Designing a minibinder against a CENP-V/GFA domain

The site on this CENP-V/GFA domain-containing protein, from leotiomyceta, posed a problem of mixed chemistry. Aromatic rings and cysteines lay among lysines, glutamates and an arginine, so a binder had to cover greasy surface without stranding the charges beside it. All structures and binding outcomes described here came from computation, and none was measured.

Target sequence: MPLMKGRCACDEVQYTVSLGSADEARTSLCHCSSCKRAFGTDHGLTTKVPVESYSYTKGVPRQYTQDNGVVREFCRTCGTFLCEYGEQAADKFRYLVWGTLDEKERDMVPPKGEFFCSQRAKWMPEIPGVFHKQEIKE

Starting binder sequence: GPAEAEREMQEIIAELLQAMNAGQTGTEDADLLYDYAYFALMQADDRGVSKETKAEAKRLLREFARQR

Predicted structure:
């Protein structure tokens, strides 16, 4: 049963993810404008996991809730963006910021899909061999 | 533009309803549709989607997730 660990940069917030199998997690790369702003780079990269698999084991993050109901959790001390979720499915899923997983865990959950590909920065290549979505029906 | 974003979100709403009405919310395609809709909702403010359409999308995502 895979157990993954992650943390913020300053180590004040730590978490674990306990999965029955790797299939319970899915990593997505997203080029939407909100992801770019939240992650501070040309895309977002999140690993979606069942909420019951996810536990903070040290500290607690601070939360910010957008008007659209997206909640973002981050370390109040160092600012590390740790996870997000929609209020509408707060009891179902968490979208973990992939880069906050410990280095050895990241290879267990590579991207399986790329979303909003029409919004990809023009200087970035697409990820080969994964699901690609440009936008819904043009 | 805001009109395009509104139409795109309405198309997502229609796809969510179609999958829910067909009882097909537990497939891998349904998981992808959910995540696509979630990401679309995240940028809806930046794209100028109306408050009413955002609220409808949010409600459907809740029901979609519960059907799984």
């Amino acid at each position: 049963m895979p157990l993954m660990k992650g943390r913020c940069a300053c180590d004040e917030v730590q978490y674990t993810v306990s999965l029955g199998s790797a299939d319970e997690a899915r990593t997505s790369l997203c080029h939407c404008s909100s992801c770019k702003r939240a992650f501070g780079t040309d895309h977002g990269l999140t690993t979606k996991v069942p909420v019951e698999s996810y536990s903070y084991t040290k500290g607690v993050p601070r939360q910010y809730t957008q008007d659209n109901g997206v909640v973002r959790e981050f370390c109040r001390t160092c600012g590390t963006f740790l996870c997000e979720y929609g209020e509408q499915a707060a009891d179902k899923f968490r979208y973990l910021v992939w880069g906050t997983l410990d280095e050895k865990e990241r290879d267990m959950v590579p991207p399986k899909g790329e979303f909003f590909c029409s919004q990809r920065a023009k200087w970035m290549p697409e990820i080969p061999g994964v699901f690609h979505k440009q936008e819904i029906k043009e | 533009g805001p009109a395009e974003a509104e139409r795109e979100m309405q198309e997502i709403i229609a796809e969510l309803l179609q999958a829910m009405n067909a009882g097909q919310t537990g497939t891998e395609d349904a998981d992808l549709l959910y995540d696509y809709a979630y990401f679309a909702l995240m940028q809806a403010d930046d794209r100028g989607v109306s408050k009413e359409t955002k609220a409808e999308a949010k409600r459907l995502l809740r029901e979609f997730a519960r059907q799984r």

The 68-residue binder had three helices, with the second lying across the site and the other two at its edges. Each candidate was made from the reference, meaning the best design so far, and compared with it. Substitutions came in groups, so explanations for individual residues are inferences. Positions always refer to the binder.

The first candidate changed the second helix with Y to R at position 34, Y to N at position 38 and M to L at position 42. Binder Y34 had rested against target F93, binder Y38 had hydrogen-bonded to target E84 beside Y85 and Y95, and the methionine had reached target C35, V70 and E84. Computed binding went down sharply, and the model could not place the binder reliably. Losing both rings may have removed too much of the central contact surface.

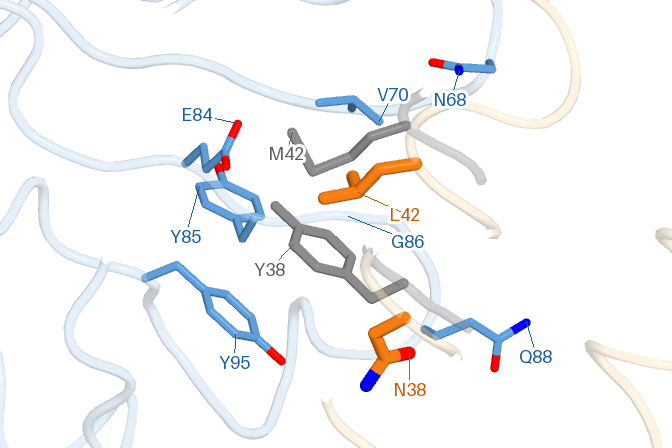
M to L at position 42 and Y to N at position 38 near target V70, E84 and Y95, with old side chains gray, new ones orange and target residues blue. Throughout, dashed lines are the polar contacts of just the one model drawn; the description keeps to bonds found in a majority of the models.

Next came I to F at position 12, Y to E at position 36 and A to V at position 40. The isoleucine had touched target I136, the tyrosine target F115, F116, K133 and I136, and the alanine target F116. This candidate ranked lower, again without a dependable bound structure. A carboxylate was probably a poor replacement for a ring beside two phenylalanines.

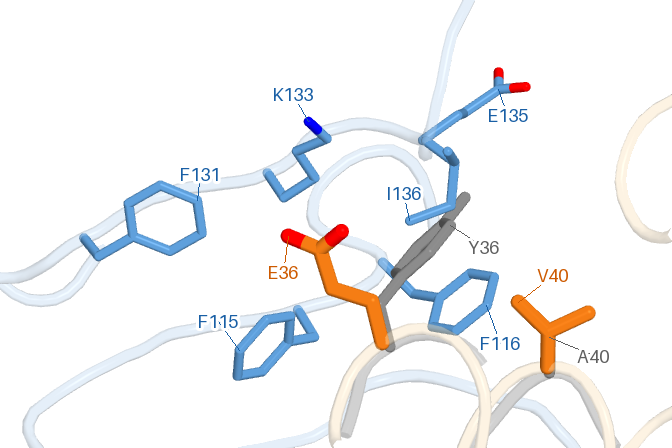
Y to E at position 36 and A to V at position 40 near target F115, F116 and K133.

Another candidate paired E to Y at position 15, which had no stable contact, with R to Q at position 62, which lay against target Q88. Predicted binding was about the same. The tyrosine reached target I136 and the glutamine stayed on Q88, suggesting that these outer positions tolerated different chemistries.

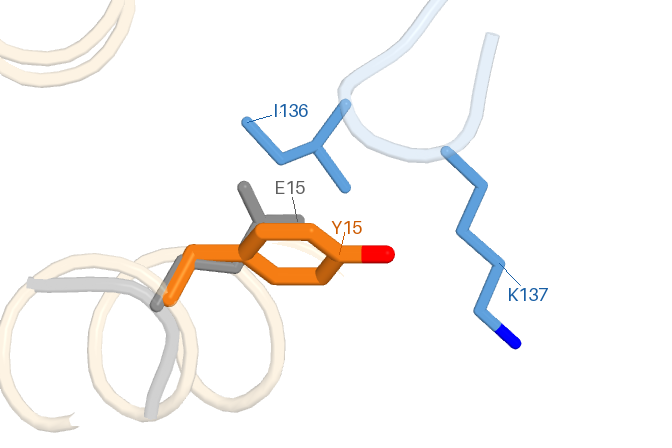
E to Y at position 15 near target I136 and K137.

Larger hydrophobic groups were tried with L to F at position 41, M to F at position 42 and A to I at position 65. The first two sites had made backbone hydrogen bonds to target N68, while the alanine grazed target A89, K92 and F93. The set was expected to hurt. Binder F41 lost its hydrogen bond, and binder I65 settled against target K92 and F93. Binder F42 lay toward target G86 and Q88, leaving C35 and E84, so its rigid ring may have fitted the methionine's space poorly.

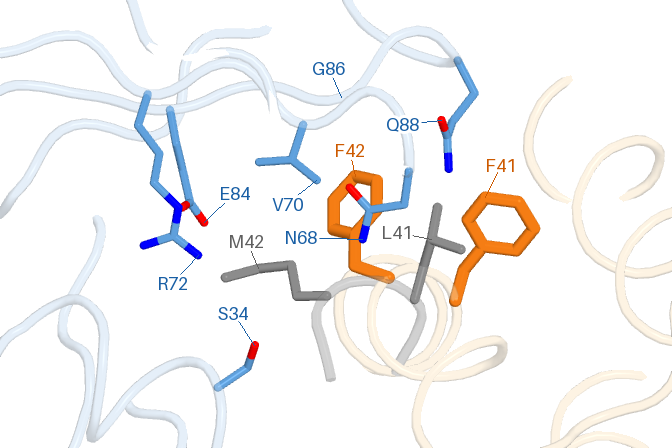
M to F at position 42 and L to F at position 41 near target N68, V70 and Q88.

The following candidate carried E to V at position 8, D to Y at position 35 and Q to H at position 43. The glutamate had sat near the like charge of target E135, the aspartate had bonded to target K48 and Y95, and the glutamine to target S33 and Q119. The ranking hardly moved. The tyrosine hydrogen-bonded to target R26, S28 and T46, the histidine to target S34 and E84, and binder D31 took over the salt bridge with target K48. One polar network seemed to have been traded for a comparable one.

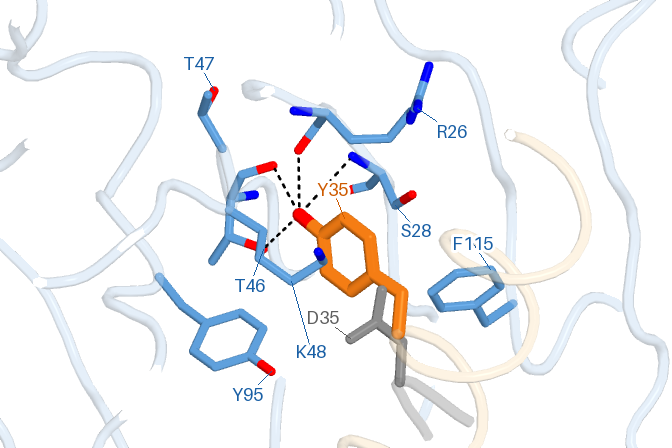
D to Y at position 35 near target R26, S28, T46 and K48.

E to K at position 15 was combined with D to N at position 31 and L to I at position 61. The glutamate had no regular partner, the aspartate skimmed target R26 and K48, and the leucine touched target Q88. By the model, this binder was less likely to bind. The lysine reached target I136, and binder K58 lost its salt bridge with target E87. Adding positive charge near a basic region might have been costly, but the contacts gave no clear explanation.

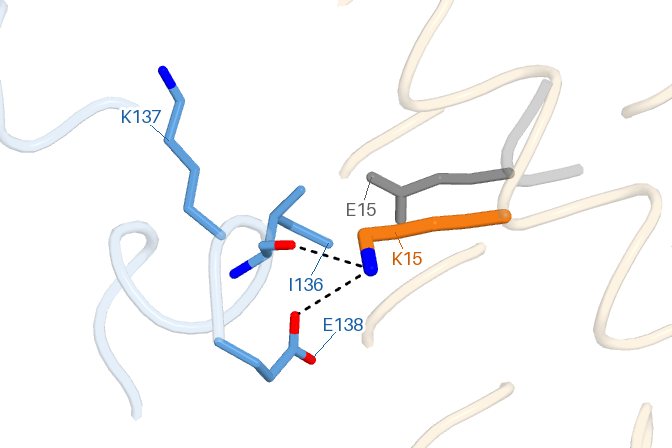
E to K at position 15 near target I136, K137 and E138.

Three acids were replaced through E to K at position 11, E to G at position 28 and D to I at position 31. The first had touched target I136, and the others had brushed target R26. Computed binding held roughly level. The lysine and glycine made no lasting contact, while the isoleucine lay against target R26. These acids apparently contributed little in this reference.

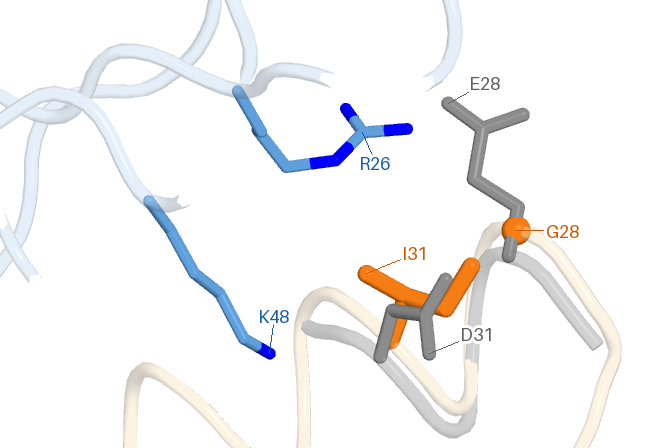
D to I at position 31 and E to G at position 28 near target R26 and K48.

The next set was E to N at position 8, Y to L at position 36 and K to A at position 58. The glutamate and tyrosine had shared target I136, and the lysine had paired with target E87. The candidate ranked alongside the reference. The leucine still covered target F115, F116 and K133, suggesting that position 36 needed nonpolar surface more than a ring. The salt bridge to target E87 appeared dispensable.

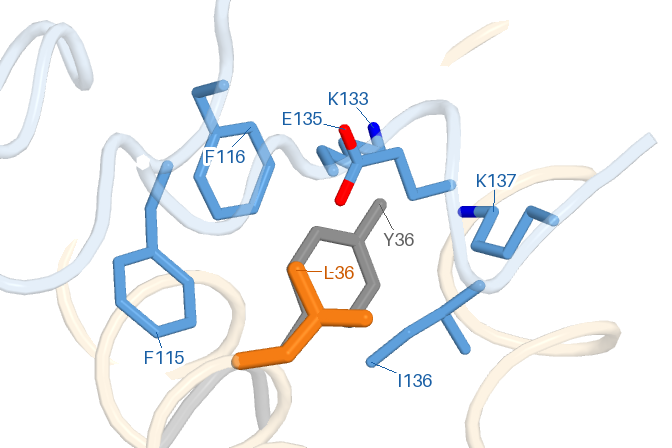
Y to L at position 36 near target F115, F116 and K133.

D to H at position 31 was then tried with M to Q at position 42. The aspartate had only fleeting contact with target R26 and K48, while the methionine lay against target C35, V70 and E84. Computed binding went up, and this became the reference. The histidine rested on target R26. The glutamine kept target V70 and hydrogen-bonded to E84, plausibly because it offered methionine's reach with a polar tip suited to a carboxylate. Either substitution could have supplied the gain.

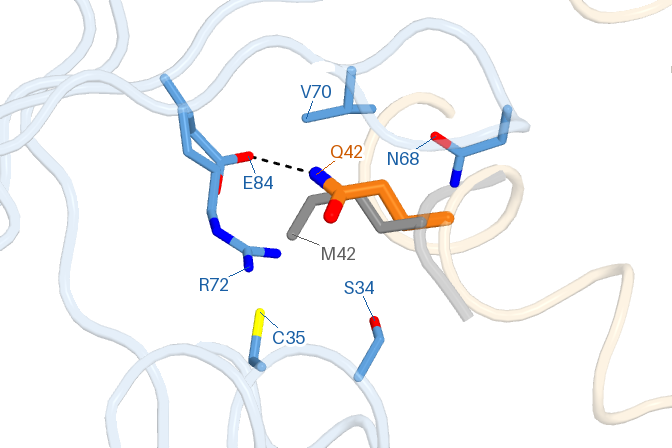
M to Q at position 42 near target C35, V70 and E84.

On that background came L to V at position 32, Y to S at position 38 and A to W at position 40. The leucine had touched target R26 and F131, the tyrosine target E84, Y85 and Y95, and the alanine target F116. The combination ranked lower. The valine left target R26 and met F115, and the tryptophan stayed on F116. The serine bonded to target Q88 but lost all the tyrosine's partners, a likely source of the decline.

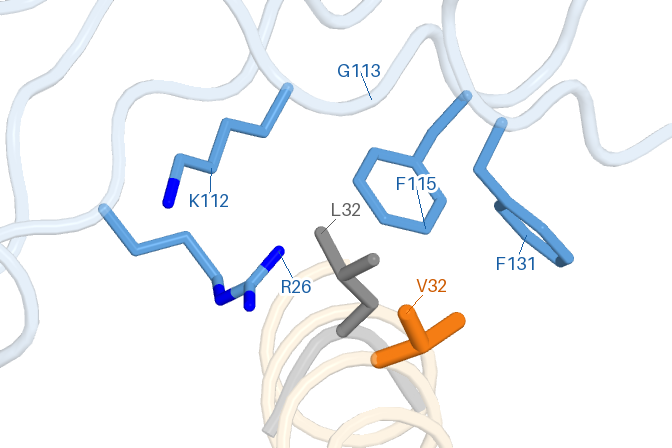
L to V at position 32 near target R26, F115 and F131.

Another candidate had E to F at position 11, L to R at position 32 and R to Q at position 62. These sites had respectively skimmed target I136, touched target R26 and F131, and touched target Q88. The substitutions were expected to hurt. The phenylalanine lay on target I136 and the glutamine kept Q88, but the new arginine sat close to target R26, making repulsion a plausible cause.

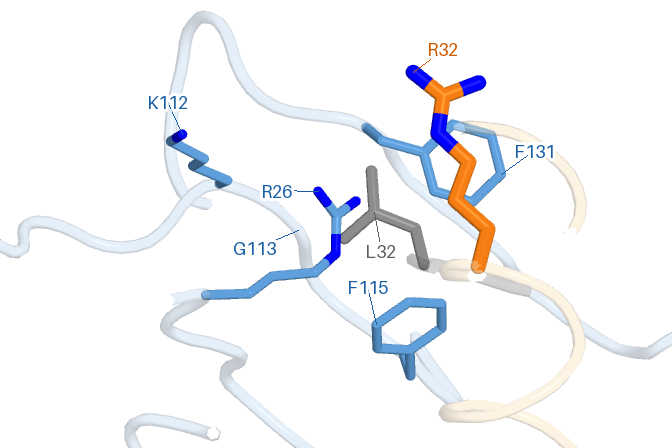
L to R at position 32 near target R26, K112 and F131.

E to I at position 15, D to L at position 29 and R to N at position 47 followed. The glutamate and arginine had formed salt bridges with target K133 and E135, respectively, and the aspartate had no steady partner. Predicted binding changed little. Both bridges disappeared while the leucine found target F131, so either the bridges were worth little or the new contact offset them.

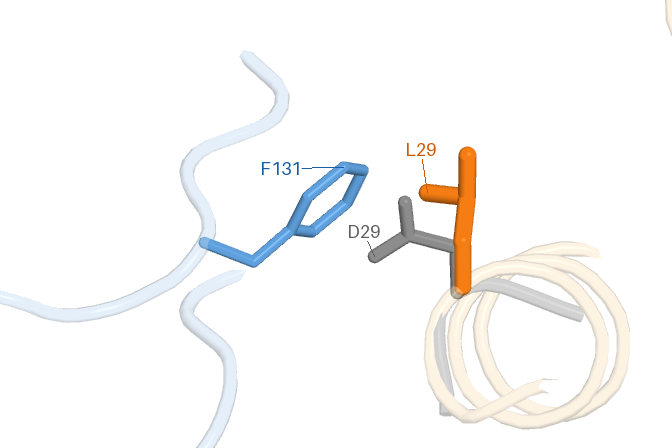
D to L at position 29 near target F131.

R to N at position 47 returned with Y to D at position 36 and A to V at position 65. Besides the arginine's bridge, the old contacts were the tyrosine's with target F115, F116, K133 and Q134, and the alanine's with target K92. Computed binding fell. The valine kept target K92, while the aspartate formed a salt bridge with target K133 but lost F116. That charge pair probably could not repay the loss of hydrophobic cover.

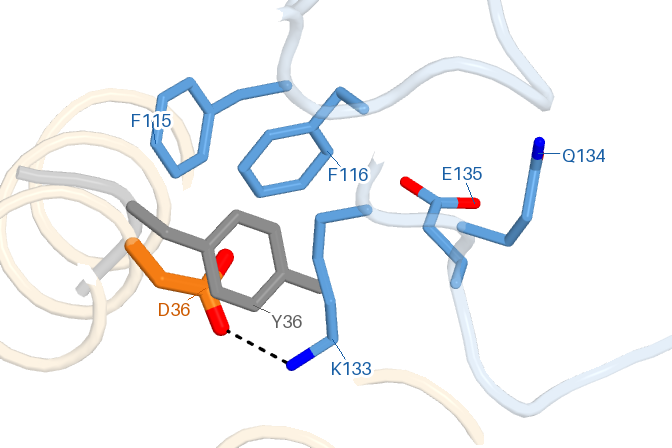
Y to D at position 36 near target F115, F116 and K133.

The next candidate made D to E at position 35, F to N at position 39 and A to I at position 65. The aspartate had bonded to target K48 and Y95, the phenylalanine had nestled among target C30, C35, T46, Y95 and F115, and the alanine had met target K92. It ranked far lower. The glutamate preserved both bonds and the isoleucine added target F93, but the asparagine retained only target C30. Emptying that largely nonpolar pocket was the likeliest cause.

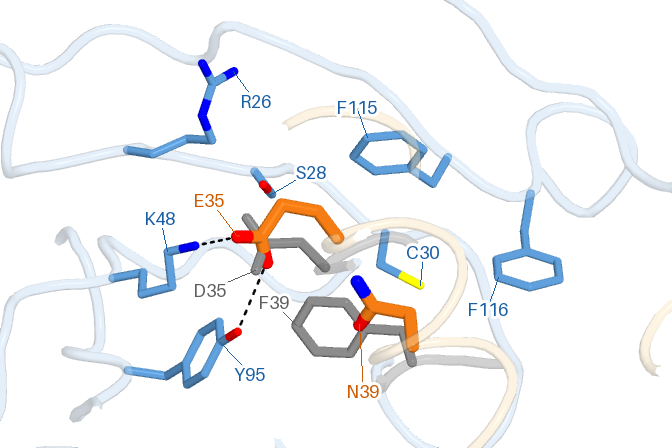
D to E at position 35 and F to N at position 39 near target C30, K48, Y95 and F115.

A to T at position 40, beside target F116, was paired with R to F at position 62, beside target Q88. The model judged binding about equally likely. The threonine stayed on target F116, and the phenylalanine only grazed target Q88 and D91. Binder Q43 lost its hydrogen bond to target Q119, while binder Y38 gained one to target G86, perhaps an even exchange.

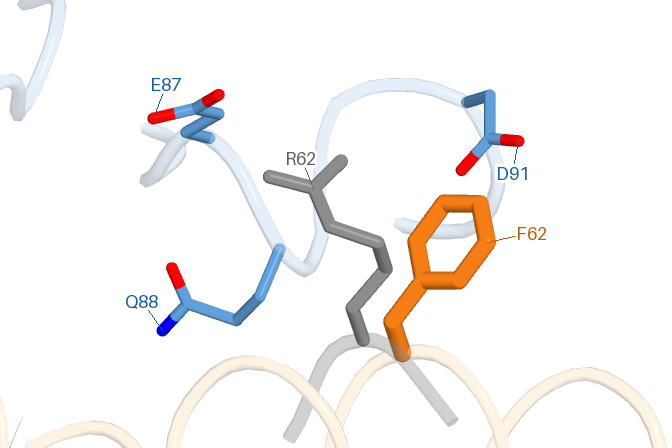
R to F at position 62 near target Q88 and D91.

Then came E to Y at position 8, E to D at position 28 and Y to M at position 36. The first glutamate had lain against target E135 and I136, the second had brushed target R26 and K112, and the tyrosine had covered target F115, F116 and K133. The candidate ranked higher and became the reference. Binder Y8 touched target F116, K133 and E135, binder D28 formed salt bridges with target R26 and K112, and binder M36 touched target F115, F131 and K133. The flexible methionine may have let the first helix supply the ring on target F116. Relief of repulsion alone seemed insufficient, since earlier candidates with V or N at position 8 had shown no gain.

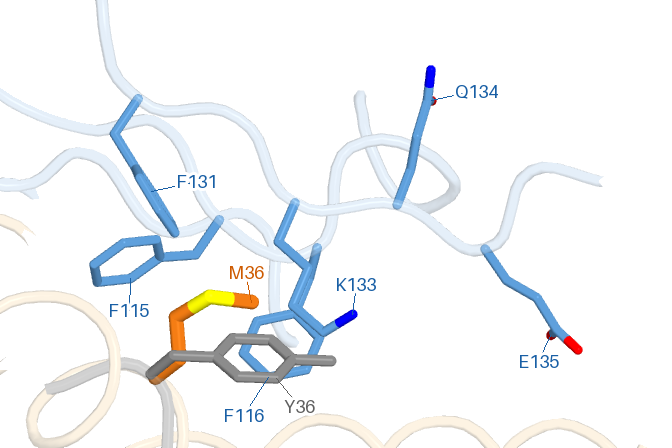
Y to M at position 36 near target F115, F131 and K133.

This reference received Y to L at position 34, D to E at position 46 and A to L at position 65. The old residues had touched target F93, S33 (lightly) and K92, respectively. Computed binding dropped steeply. Both leucines contacted target F93 and the glutamate hydrogen-bonded to S33, yet binder D28 lost target K112. The local contacts did not explain so large a fall, though losing a ring or crowding position 65 might have shifted the binder.

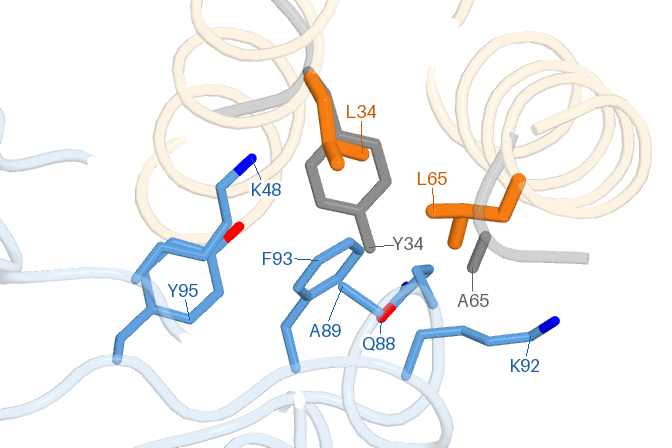
A to L at position 65 and Y to L at position 34 near target A89, K92 and F93.

L to G at position 33, M to K at position 36 and A to L at position 40 altered residues that together had covered target F115, F116, F131 and K133. The result was much less likely to bind, by the model. The leucine kept target F116, but the glycine lost contact, the lysine kept only target F115, and the first helix's salt bridges to target K133 vanished. Glycine could have loosened the helix, while lysine brought positive charge to a greasy patch bordered by another lysine.

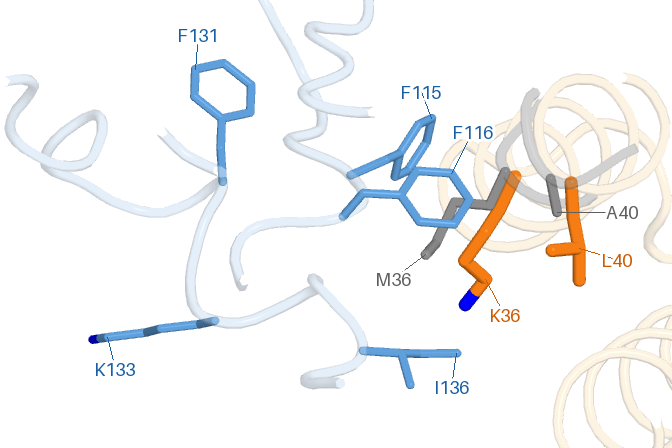
M to K at position 36 and A to L at position 40 near target F115, F116 and K133.

A further candidate combined L to F at position 32, L to Q at position 61 and R to Q at position 68. The first leucine had touched target K112, F115 and F131, the second had no stable contact, and the arginine had rested on target F93. The set was expected to help and was kept. The phenylalanine added target R26 and G113 to the leucine's partners, although binder D28 lost its bridge to target K112. The glutamines touched target Q88 and F93, respectively. Fuller occupation of the space around target F115 was a plausible, though unisolated, reason for the gain.

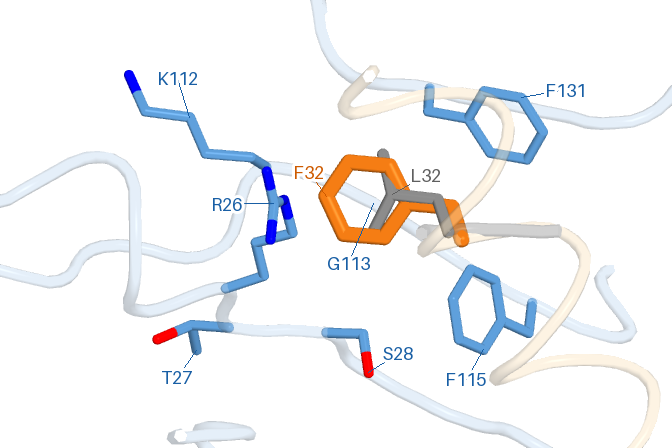
L to F at position 32 near target R26, G113, F115 and F131.

That candidate was the best overall. It ranked far above the start and had a confidently predicted interface, with binder Y8, D28, H31, F32, M36, Q42, Q61 and Q68 as its retained substitutions.

Final binder sequence: GPAEAERYMQEIIAELLQAMNAGQTGTDDAHFLYDMAYFALQQADDRGVSKETKAEAKRLQREFARQQ

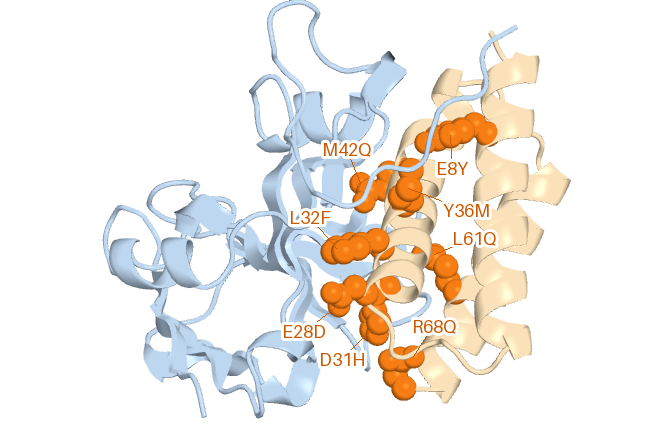
The final complex, with the target pale blue, the binder pale orange and side chains that differ from the start as orange spheres.

The predictions favored a second helix with a hydrophobic center and polar groups matched to the rim. They favored phenylalanine at position 39 against target C30, Y95 and F115, phenylalanine at position 32 against target F115 and F131, and methionine at position 36, where leucine was also tolerated. Tyrosines suited position 8 beside target F116, position 34 beside target F93 and position 38 beside target E84 and Y95. Among polar contacts, the best design placed glutamine at position 42 against target E84, glutamine at position 43 against target S33 and Q119, aspartate at position 35 against target K48, and aspartate and histidine at positions 28 and 31 against target R26.

The predictions argued against charge of either sign at position 36, arginine at position 32, and replacing the rings at positions 34, 38 and 39. They also favored small residues, since every candidate that enlarged position 65, or went beyond threonine to a hydrophobic residue at position 40, ranked lower. All of these preferences rested on grouped substitutions, so the patterns that recurred were the firmest guide.